# An antibody Fv against a polyketide cyclase, one side chain at a time

Our target was a polyketide cyclase from Actinomycetota: MARYVTTIPSSKTPAEAFAYMADLRNFSEWDRNIIKVEQIEGNGPGLNTVFDITVRGMGGKPSVLRYKTVEFDEHTNILVKGRNTLFTSIDRVTVVPTATGCDVTYDAILTANWIVAPMNLVLGAVFNKVGNAATKGLRRVLA

Our starting binder was an antibody Fv: VH: QITLKESGPTLVKPTQTLTLTCTFSGFSLSDGFVVDSWIRQPPGKALEWLALIFFFDSKYNNPSLKSRLTVTKDTSKNQVVLTMTNMDPVDTATYYCARMDANDPFLYWGQGTLVTVSS VL: DIQMTQSPSSLSTSVGDRVTITCRASQGIDEDLAWYQQKPGKAPKLLIYEATELLSGVASRFSGSGSGTDFTFTISSLQPEDVATYFCQQDDSPPITFGQGTKLEIK

Here is the predicted structure of the unmutated complex.
Amino acid sequence: MARYVTTIPSSKTPAEAFAYMADLRNFSEWDRNIIKVEQIEGNGPGLNTVFDITVRGMGGKPSVLRYKTVEFDEHTNILVKGRNTLFTSIDRVTVVPTATGCDVTYDAILTANWIVAPMNLVLGAVFNKVGNAATKGLRRVLA
Amino acid sequence: QITLKESGPTLVKPTQTLTLTCTFSGFSLSDGFVVDSWIRQPPGKALEWLALIFFFDSKYNNPSLKSRLTVTKDTSKNQVVLTMTNMDPVDTATYYCARMDANDPFLYWGQGTLVTVSS
Amino acid sequence: DIQMTQSPSSLSTSVGDRVTITCRASQGIDEDLAWYQQKPGKAPKLLIYEATELLSGVASRFSGSGSGTDFTFTISSLQPEDVATYFCQQDDSPPITFGQGTKLEIK
């Protein structure tokens, strides 16, 4: 598996930052690897809502992961679990108030499923590049 | 459009080694992260997954047949090869190659080749 | 190994009827289940993946439901071309395993 954690200071209120991050349809605005997001179940963000996130795949074919929001603590915490045939992703967004706004932490875990388990040995290097790009995007949208 | 085709002997004697080749043809810009498998089906029976290969050196064999199976991949020839040792009449089946990717389980299948094991 | 048990083993019904086939996994497999159609002398054809997702180009009369251990495949209105054997398959845990199949015939 590979893990990427970034914390972004923001001048937004905790409610504003949380609302932006809770709506997974906004993810394509800050993560360059996300081509599109479509909501499959539910209306807007919330517990048990389902989104399909299309990402740029290795070798040219886009991959789709189906994400379900499995924790939703308003203004503080979202946990989403994404999966497809080859990969599982577990992503946590937390928002902590600060004197000048909030800190937003994005904690992503990507695991190659058993079929391609040897990839778990090399995912870390790929994730560093993706994580650095995502951090830049998050700084921009959370400024 | 990608197509898969199995080739090799259709008749094998007990104790012999079976070698089957799956040849991929066609072009796709979506050819990327793929897993190729061998799957067999005895006449009138359920499908049985045999082995998969991911990259040319990453492999997983069905534990029930593990020591009998070898799978290799040659990307320069667009081929995946199954070798199965010590064939027995119970191994009589149609042998398929199949491909999955990140989005879909076995979407692409070859036509299958019937291998009969008899004296 | 995860055993996949289908019910019924065969089914004979009329054109236009609703067909229901069940698949039970010997342990939880989340939604890691696919449904295939196989006609005599042909390779299996993928119809449904992730338990519920209809493959693009597959007729809308086919559907899947369930999660965990109990799964259902449905044909809302049987057509003559649907005569085939139908299989479930799991890929949650090694080895990949298939159900024994359900042979569907028209009266």

Binder residues carry H: for the heavy chain or L: for the light chain, and target residues have no prefix. Numbering runs sequentially along each chain and follows no antibody scheme. Every structure here was computed, and every effect came from comparing predicted interfaces, with nothing measured.

Picture the site in two parts. One was hydrophobic: a loop bearing W114, I115 and V116 ran into a helix with P118 and M119, joined by M58, L86 and F87. The other was polar, with basic R66, K81 and R83 on strands, and N84 and T85 in a loop.

The starting binder surrounded W114 with H:L52, H:Y60, L:P94 and L:I96. Its CDR-H3 loop hydrogen-bonded to N84 and T85, while acidic light-chain residues met the arginines. Each design added a mutation to the best binder so far, which I'll call the incumbent, and was compared with it.

## CDR-L3 beside W114

Let's begin with L:S93W. Introduced into the binder, it compromised the predicted affinity. The serine had only grazed W114, and the tryptophan variant could not be placed on the target with confidence. Perhaps the bulky indole was hard to accommodate, but there were no reliable new contacts to check that against.

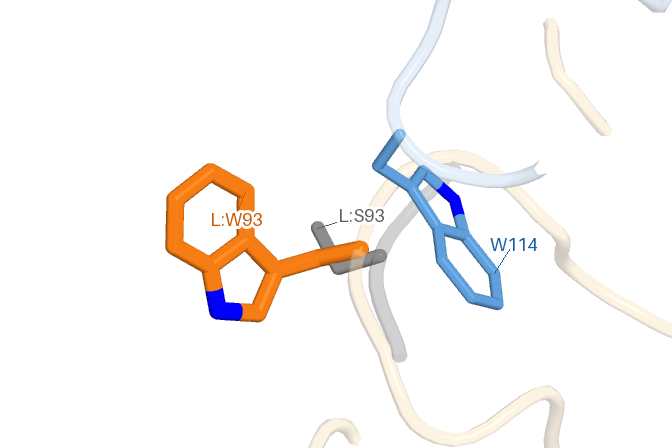
L:S93W beside W114, with the old side chain gray, the new one orange and the target's residues blue, as in all close-ups. Throughout, dashed lines are the polar contacts of just the one model drawn; only those that persist from model to model count as bonds in the text.

As far as binding went, the neighbouring mutation L:P94M was predicted to be severely detrimental. Proline had rested against W114, whereas methionine yielded no trustworthy pose. Because proline restrains the backbone, a flexible replacement may have cost the loop its shape as well as that contact. The starting design remained the incumbent.

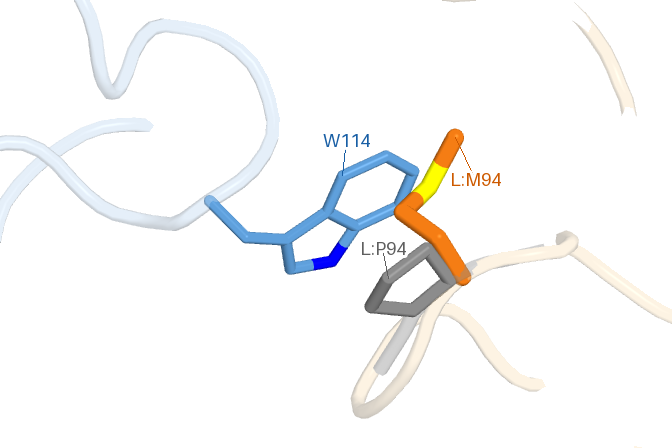
L:P94M and W114, with the variant laid onto the earlier design's pose.

## The heavy chain near G59 and T85

When H:D31E was applied, modelled binding persisted essentially unchanged. Aspartate in CDR-H1 had just brushed G59, and glutamate did the same. A longer side chain with the same charge apparently found nothing more to hold, and it was not kept.

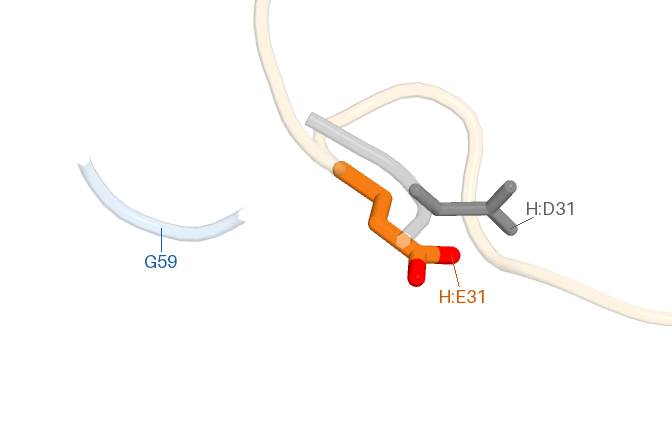
H:D31E near G59, with the old binder laid onto the new pose.

For H:D104Y, the predicted effect on binding was favorable. Both residues made only marginal contact with T85, so the contacts did not explain the gain. Removing a charge from CDR-H3, or supporting the loop with a ring, might have helped. This design became the incumbent.

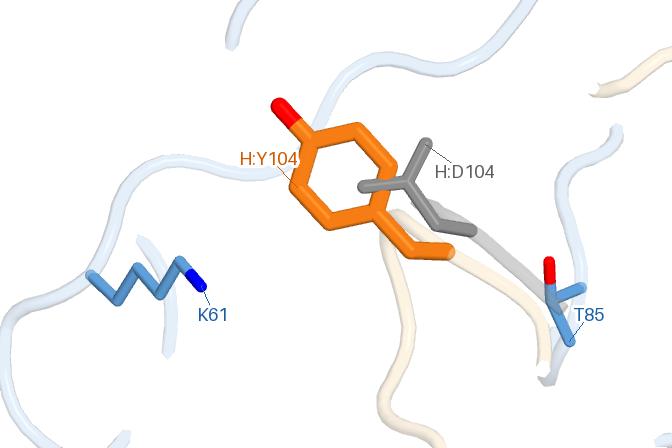
H:D104Y with the target's K61 and T85.

## Around the hydrophobic loop

With L:S93F, the incumbent's computed affinity was retained. Phenylalanine skimmed W114 much as serine had, while elsewhere H:F54 lost its packing against M119. Notice that putting an aromatic ring near a tryptophan did not make them stack. Serine stayed.

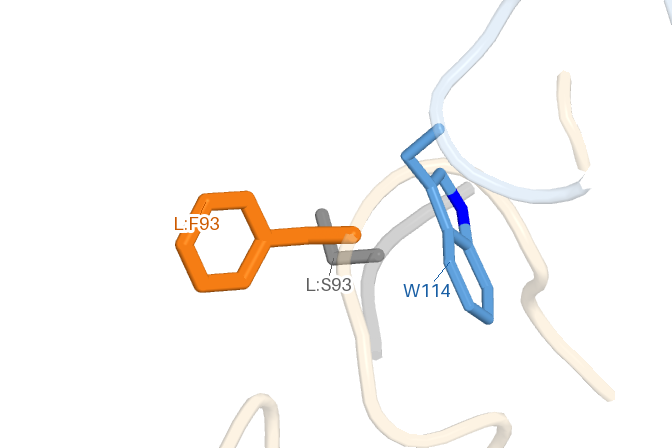
L:S93F next to the target's W114.

Introducing L:P94L sharply reduced the predicted affinity. Where proline had packed against W114, leucine gave no dependable model of the complex. Both leucine and methionine are hydrophobic, so I would infer that this position needed something more specific, probably proline's compact ring or its backbone geometry.

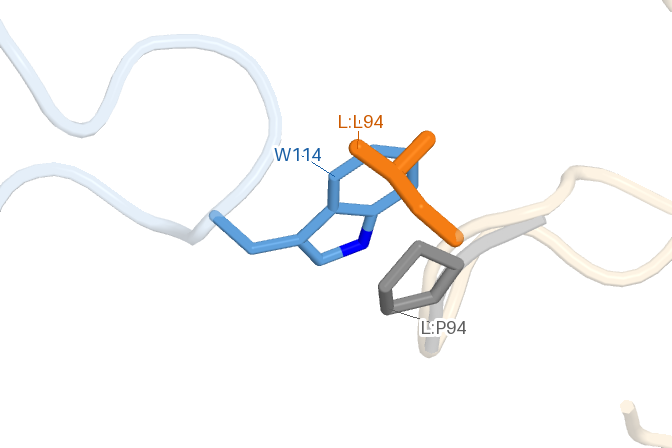
L:P94L beside W114, with the variant superimposed on the earlier design's pose.

In terms of predicted binding, H:S58W was neutral. Serine in CDR-H2 had scarcely reached P118, and tryptophan packed against it. H:F33 also recovered the contact with F87 seen at the start. Extra packing evidently did not guarantee a better design, and the mutation was left behind.

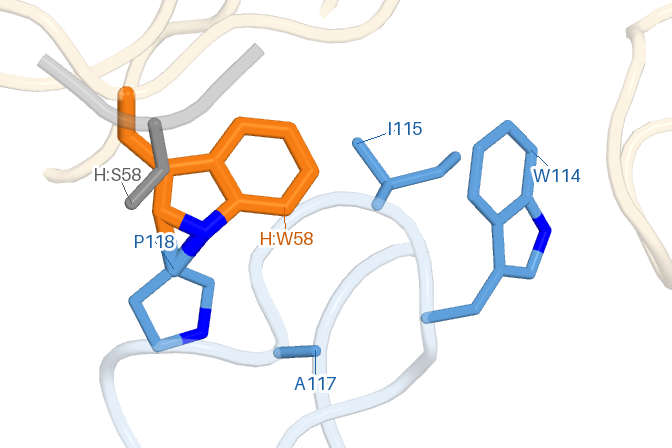
H:S58W with the target's W114, I115, A117 and P118.

When H:V35L was applied, the hold on the target was expected to weaken. Valine in CDR-H1 had sat against I115, and the leucine variant had no reliable placement. The space may have suited a short, beta-branched side chain, with little room for another carbon. The incumbent still carried H:D104Y alone.

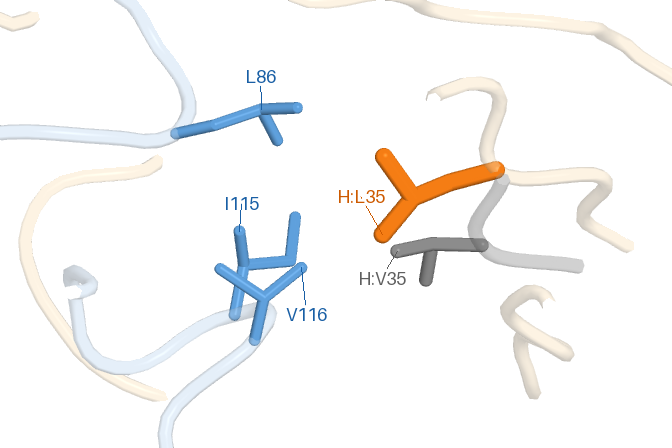
H:V35L among the target's L86, I115 and V116.

## CDR-L2 and R66

The prediction for L:E53S put its effect on binding on the favorable side. Glutamate had formed a salt bridge with R66, and serine made a hydrogen bond to it instead. Elsewhere, H:L52 gained packing against I115.

Why might giving up a salt bridge help? A charged group pays to shed water, and a long side chain pays to hold still, so the pairing may have been worth little. The altered packing could also have contributed. L:E53S joined H:D104Y in the incumbent.

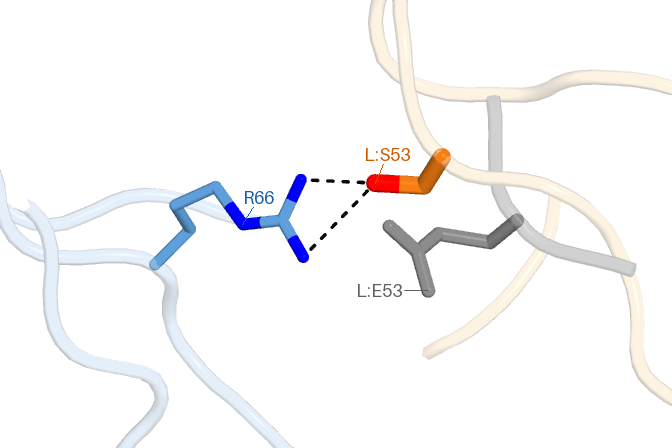
L:E53S facing the target's R66.

## The stretch from W114 to M119

With H:M100R, computed affinity fell below the incumbent's. Methionine had packed against I115, whereas arginine only brushed I115 and T85. H:L52 lost its I115 contact too, although H:D101 gained a backbone hydrogen bond to T85. A charged group was probably a poor cover for isoleucine's hydrocarbon surface, and methionine stayed.

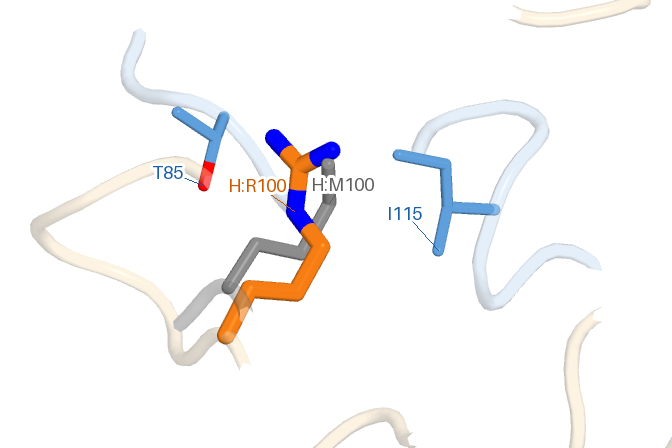
H:M100R with the target's T85 and I115.

Placed in the binder, H:F54T improved the predicted affinity. Phenylalanine had lain against V116 and M119, and threonine merely grazed I115 and V116. But consider its CDR-H2 neighbours: H:F55 now packed against M119, and H:F56 against V116 and P118.

My reading is that removing one large ring let the adjacent rings settle onto the hydrophobic patch. H:F54T was carried forward with H:D104Y+L:E53S.

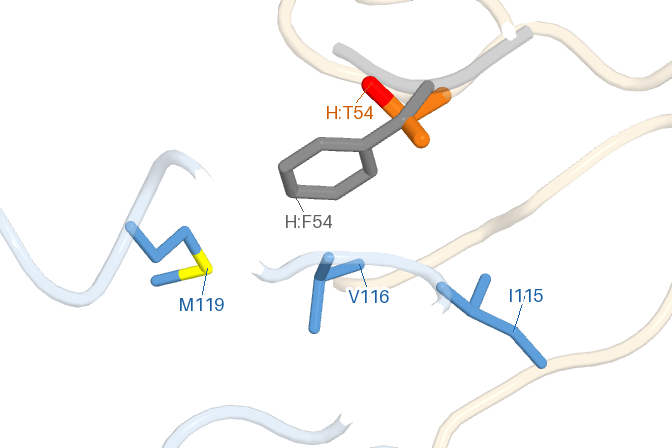
H:F54T with the target's I115, V116 and M119.

As for L:P94V, it was detrimental to modelled binding. Valine kept proline's packing against W114, and contacts even appeared elsewhere: H:F33 with G57, H:F55 with M58, and a hydrogen bond from H:Y60 to the W114 backbone. Those contacts did not account for the loss. Together with the methionine and leucine results, it suggested that proline mattered for the shape of the loop.

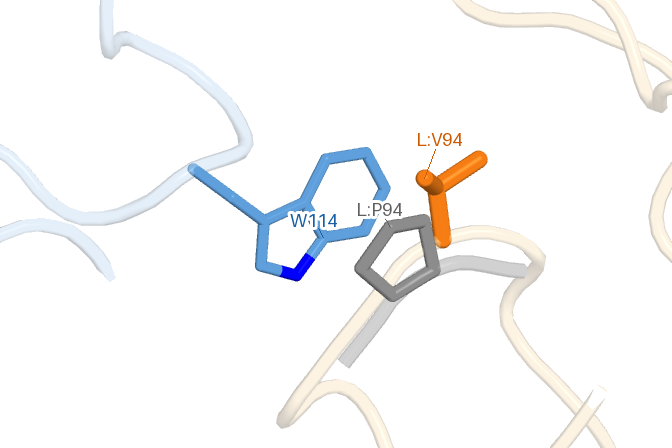
L:P94V beside the target's W114.

## CDR-H3 along N84 and T85

Once H:A102F was applied, binding was predicted to weaken. Alanine had packed against L86 while its backbone hydrogen-bonded to N84 and T85. Phenylalanine reached further, touching S63 and F87 as well as L86. It kept the bonds to N84 and the T85 backbone, but lost the other hydrogen bond to T85. The ring may have disturbed a closely fitted loop, and alanine stayed.

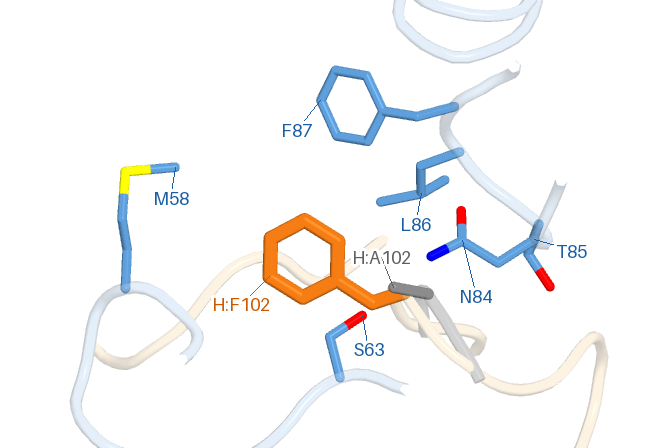
H:A102F among the target's M58, S63, N84, T85, L86 and F87.

## The light chain from R66 to W114

For L:S53V, the computed effect on binding was essentially null. Serine's hydrogen bond to R66 gave way to valine packing against the same arginine. That bond therefore seemed dispensable. What serine and valine shared, unlike glutamate, was small size and no charge. The incumbent kept serine.

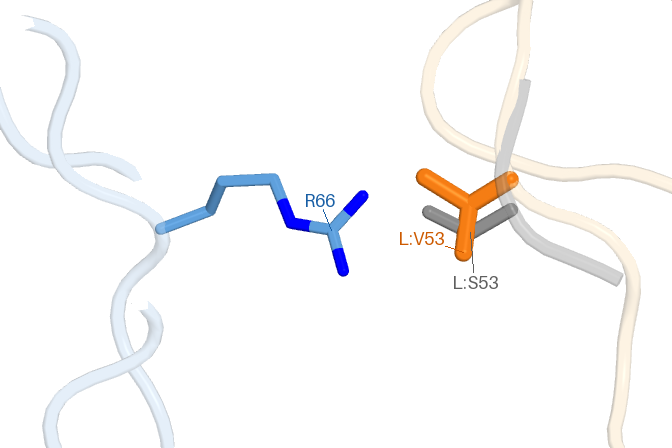
L:S53V facing the target's R66.

With L:S93Y, predicted affinity held at the incumbent's level. Tyrosine, like serine, hardly met W114. Elsewhere, H:F33 picked up G57 and L:D92 formed a salt bridge with R83, but these brought no clear net benefit, and the mutation was not adopted.

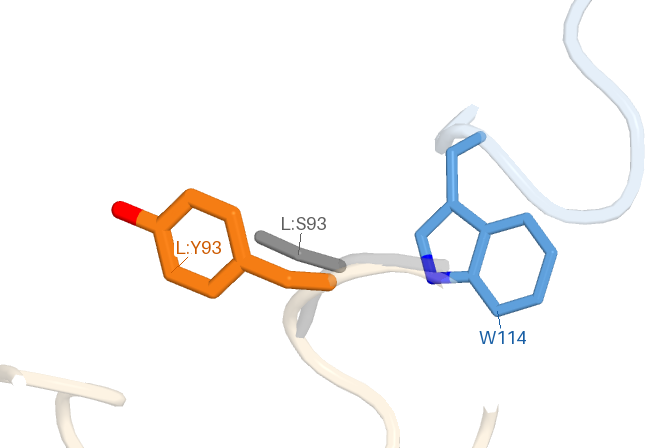
L:S93Y next to the target's W114.

Introduced into CDR-L1, L:D30E conserved the modelled affinity. Aspartate had formed salt bridges with K81 and R83. Glutamate preserved them and added packing against R83. The negative charge plausibly mattered more than the length of its carrier, though no uncharged residue was tried. Aspartate remained.

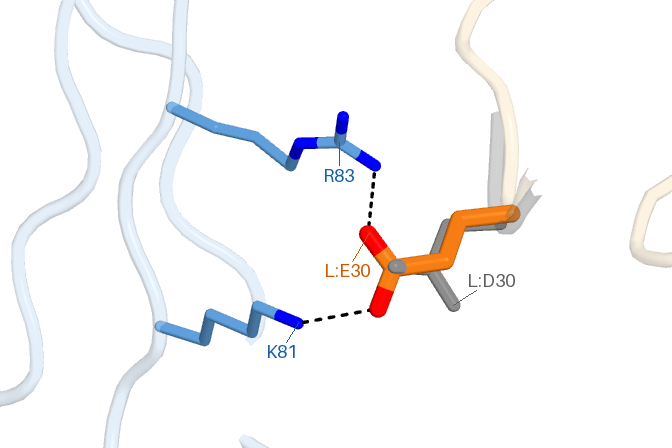
L:D30E with the target's K81 and R83.

As far as predicted binding went, L:S93F, now on an incumbent that included L:E53S+H:F54T, was neutral. Phenylalanine again made only the glancing contact with W114 that serine had. Changes elsewhere had apparently given this side chain no new role, and the incumbent stood.

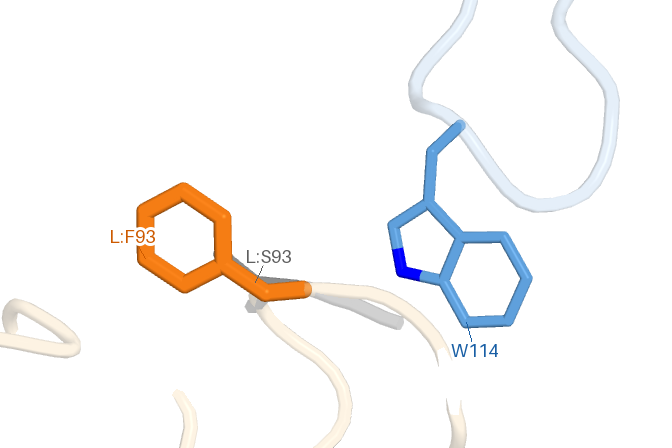
L:S93F shown with the target's W114.

## The interface as a whole

The best design overall carried H:F54T+H:D104Y+L:E53S: VH: QITLKESGPTLVKPTQTLTLTCTFSGFSLSDGFVVDSWIRQPPGKALEWLALITFFDSKYNNPSLKSRLTVTKDTSKNQVVLTMTNMDPVDTATYYCARMDANYPFLYWGQGTLVTVSS VL: DIQMTQSPSSLSTSVGDRVTITCRASQGIDEDLAWYQQKPGKAPKLLIYEATSLLSGVASRFSGSGSGTDFTFTISSLQPEDVATYFCQQDDSPPITFGQGTKLEIK

It was predicted to bind far better than the starting design, although its modelled interface was only moderately confident.

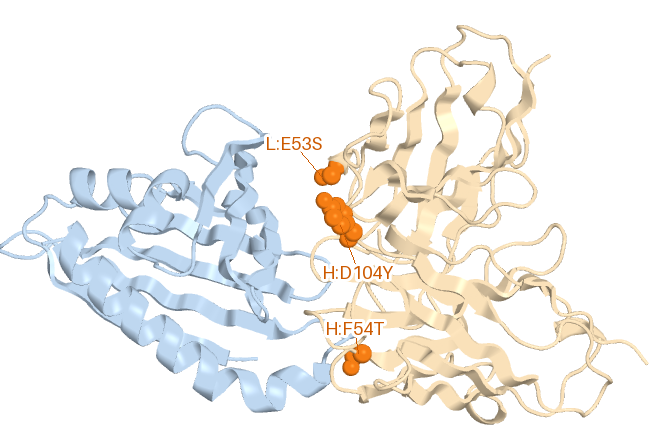
The whole final complex, with the target pale blue, the binder pale orange and the side chains that differ from the start as orange spheres.

So what did this target want from a binder? Around W114, the predictions favored a hydrophobic enclosure made of H:L52, H:Y60, L:P94 and L:I96, with a backbone hydrogen bond from L:D91. Proline at L:94 outperformed every replacement tried. Against I115, they favored valine over leucine at H:35 and methionine over arginine at H:100. A small threonine at H:54 went with aromatic H:F55 and H:F56 covering V116, P118 and M119, while H:F33 covered M58 and F87.

On the polar side, they favored a compact H:A102 with its backbone bonded to N84 and T85, beside H:N103 bonding to the backbone of P62 and V64. Tyrosine was preferred to aspartate at H:104, for reasons that remained unclear. Acidic L:D30 met K81 and R83, and L:E31 and L:D32 also paired with R83. R66, however, was better served by a small, uncharged residue at L:53.

The predictions argued against replacing L:P94, enlarging H:V35 or H:A102, and putting arginine at H:100 or tryptophan at L:93. Added bulk elsewhere at the margins mostly changed little. They favored side chains that fitted closely and left their neighbours room to reach the target.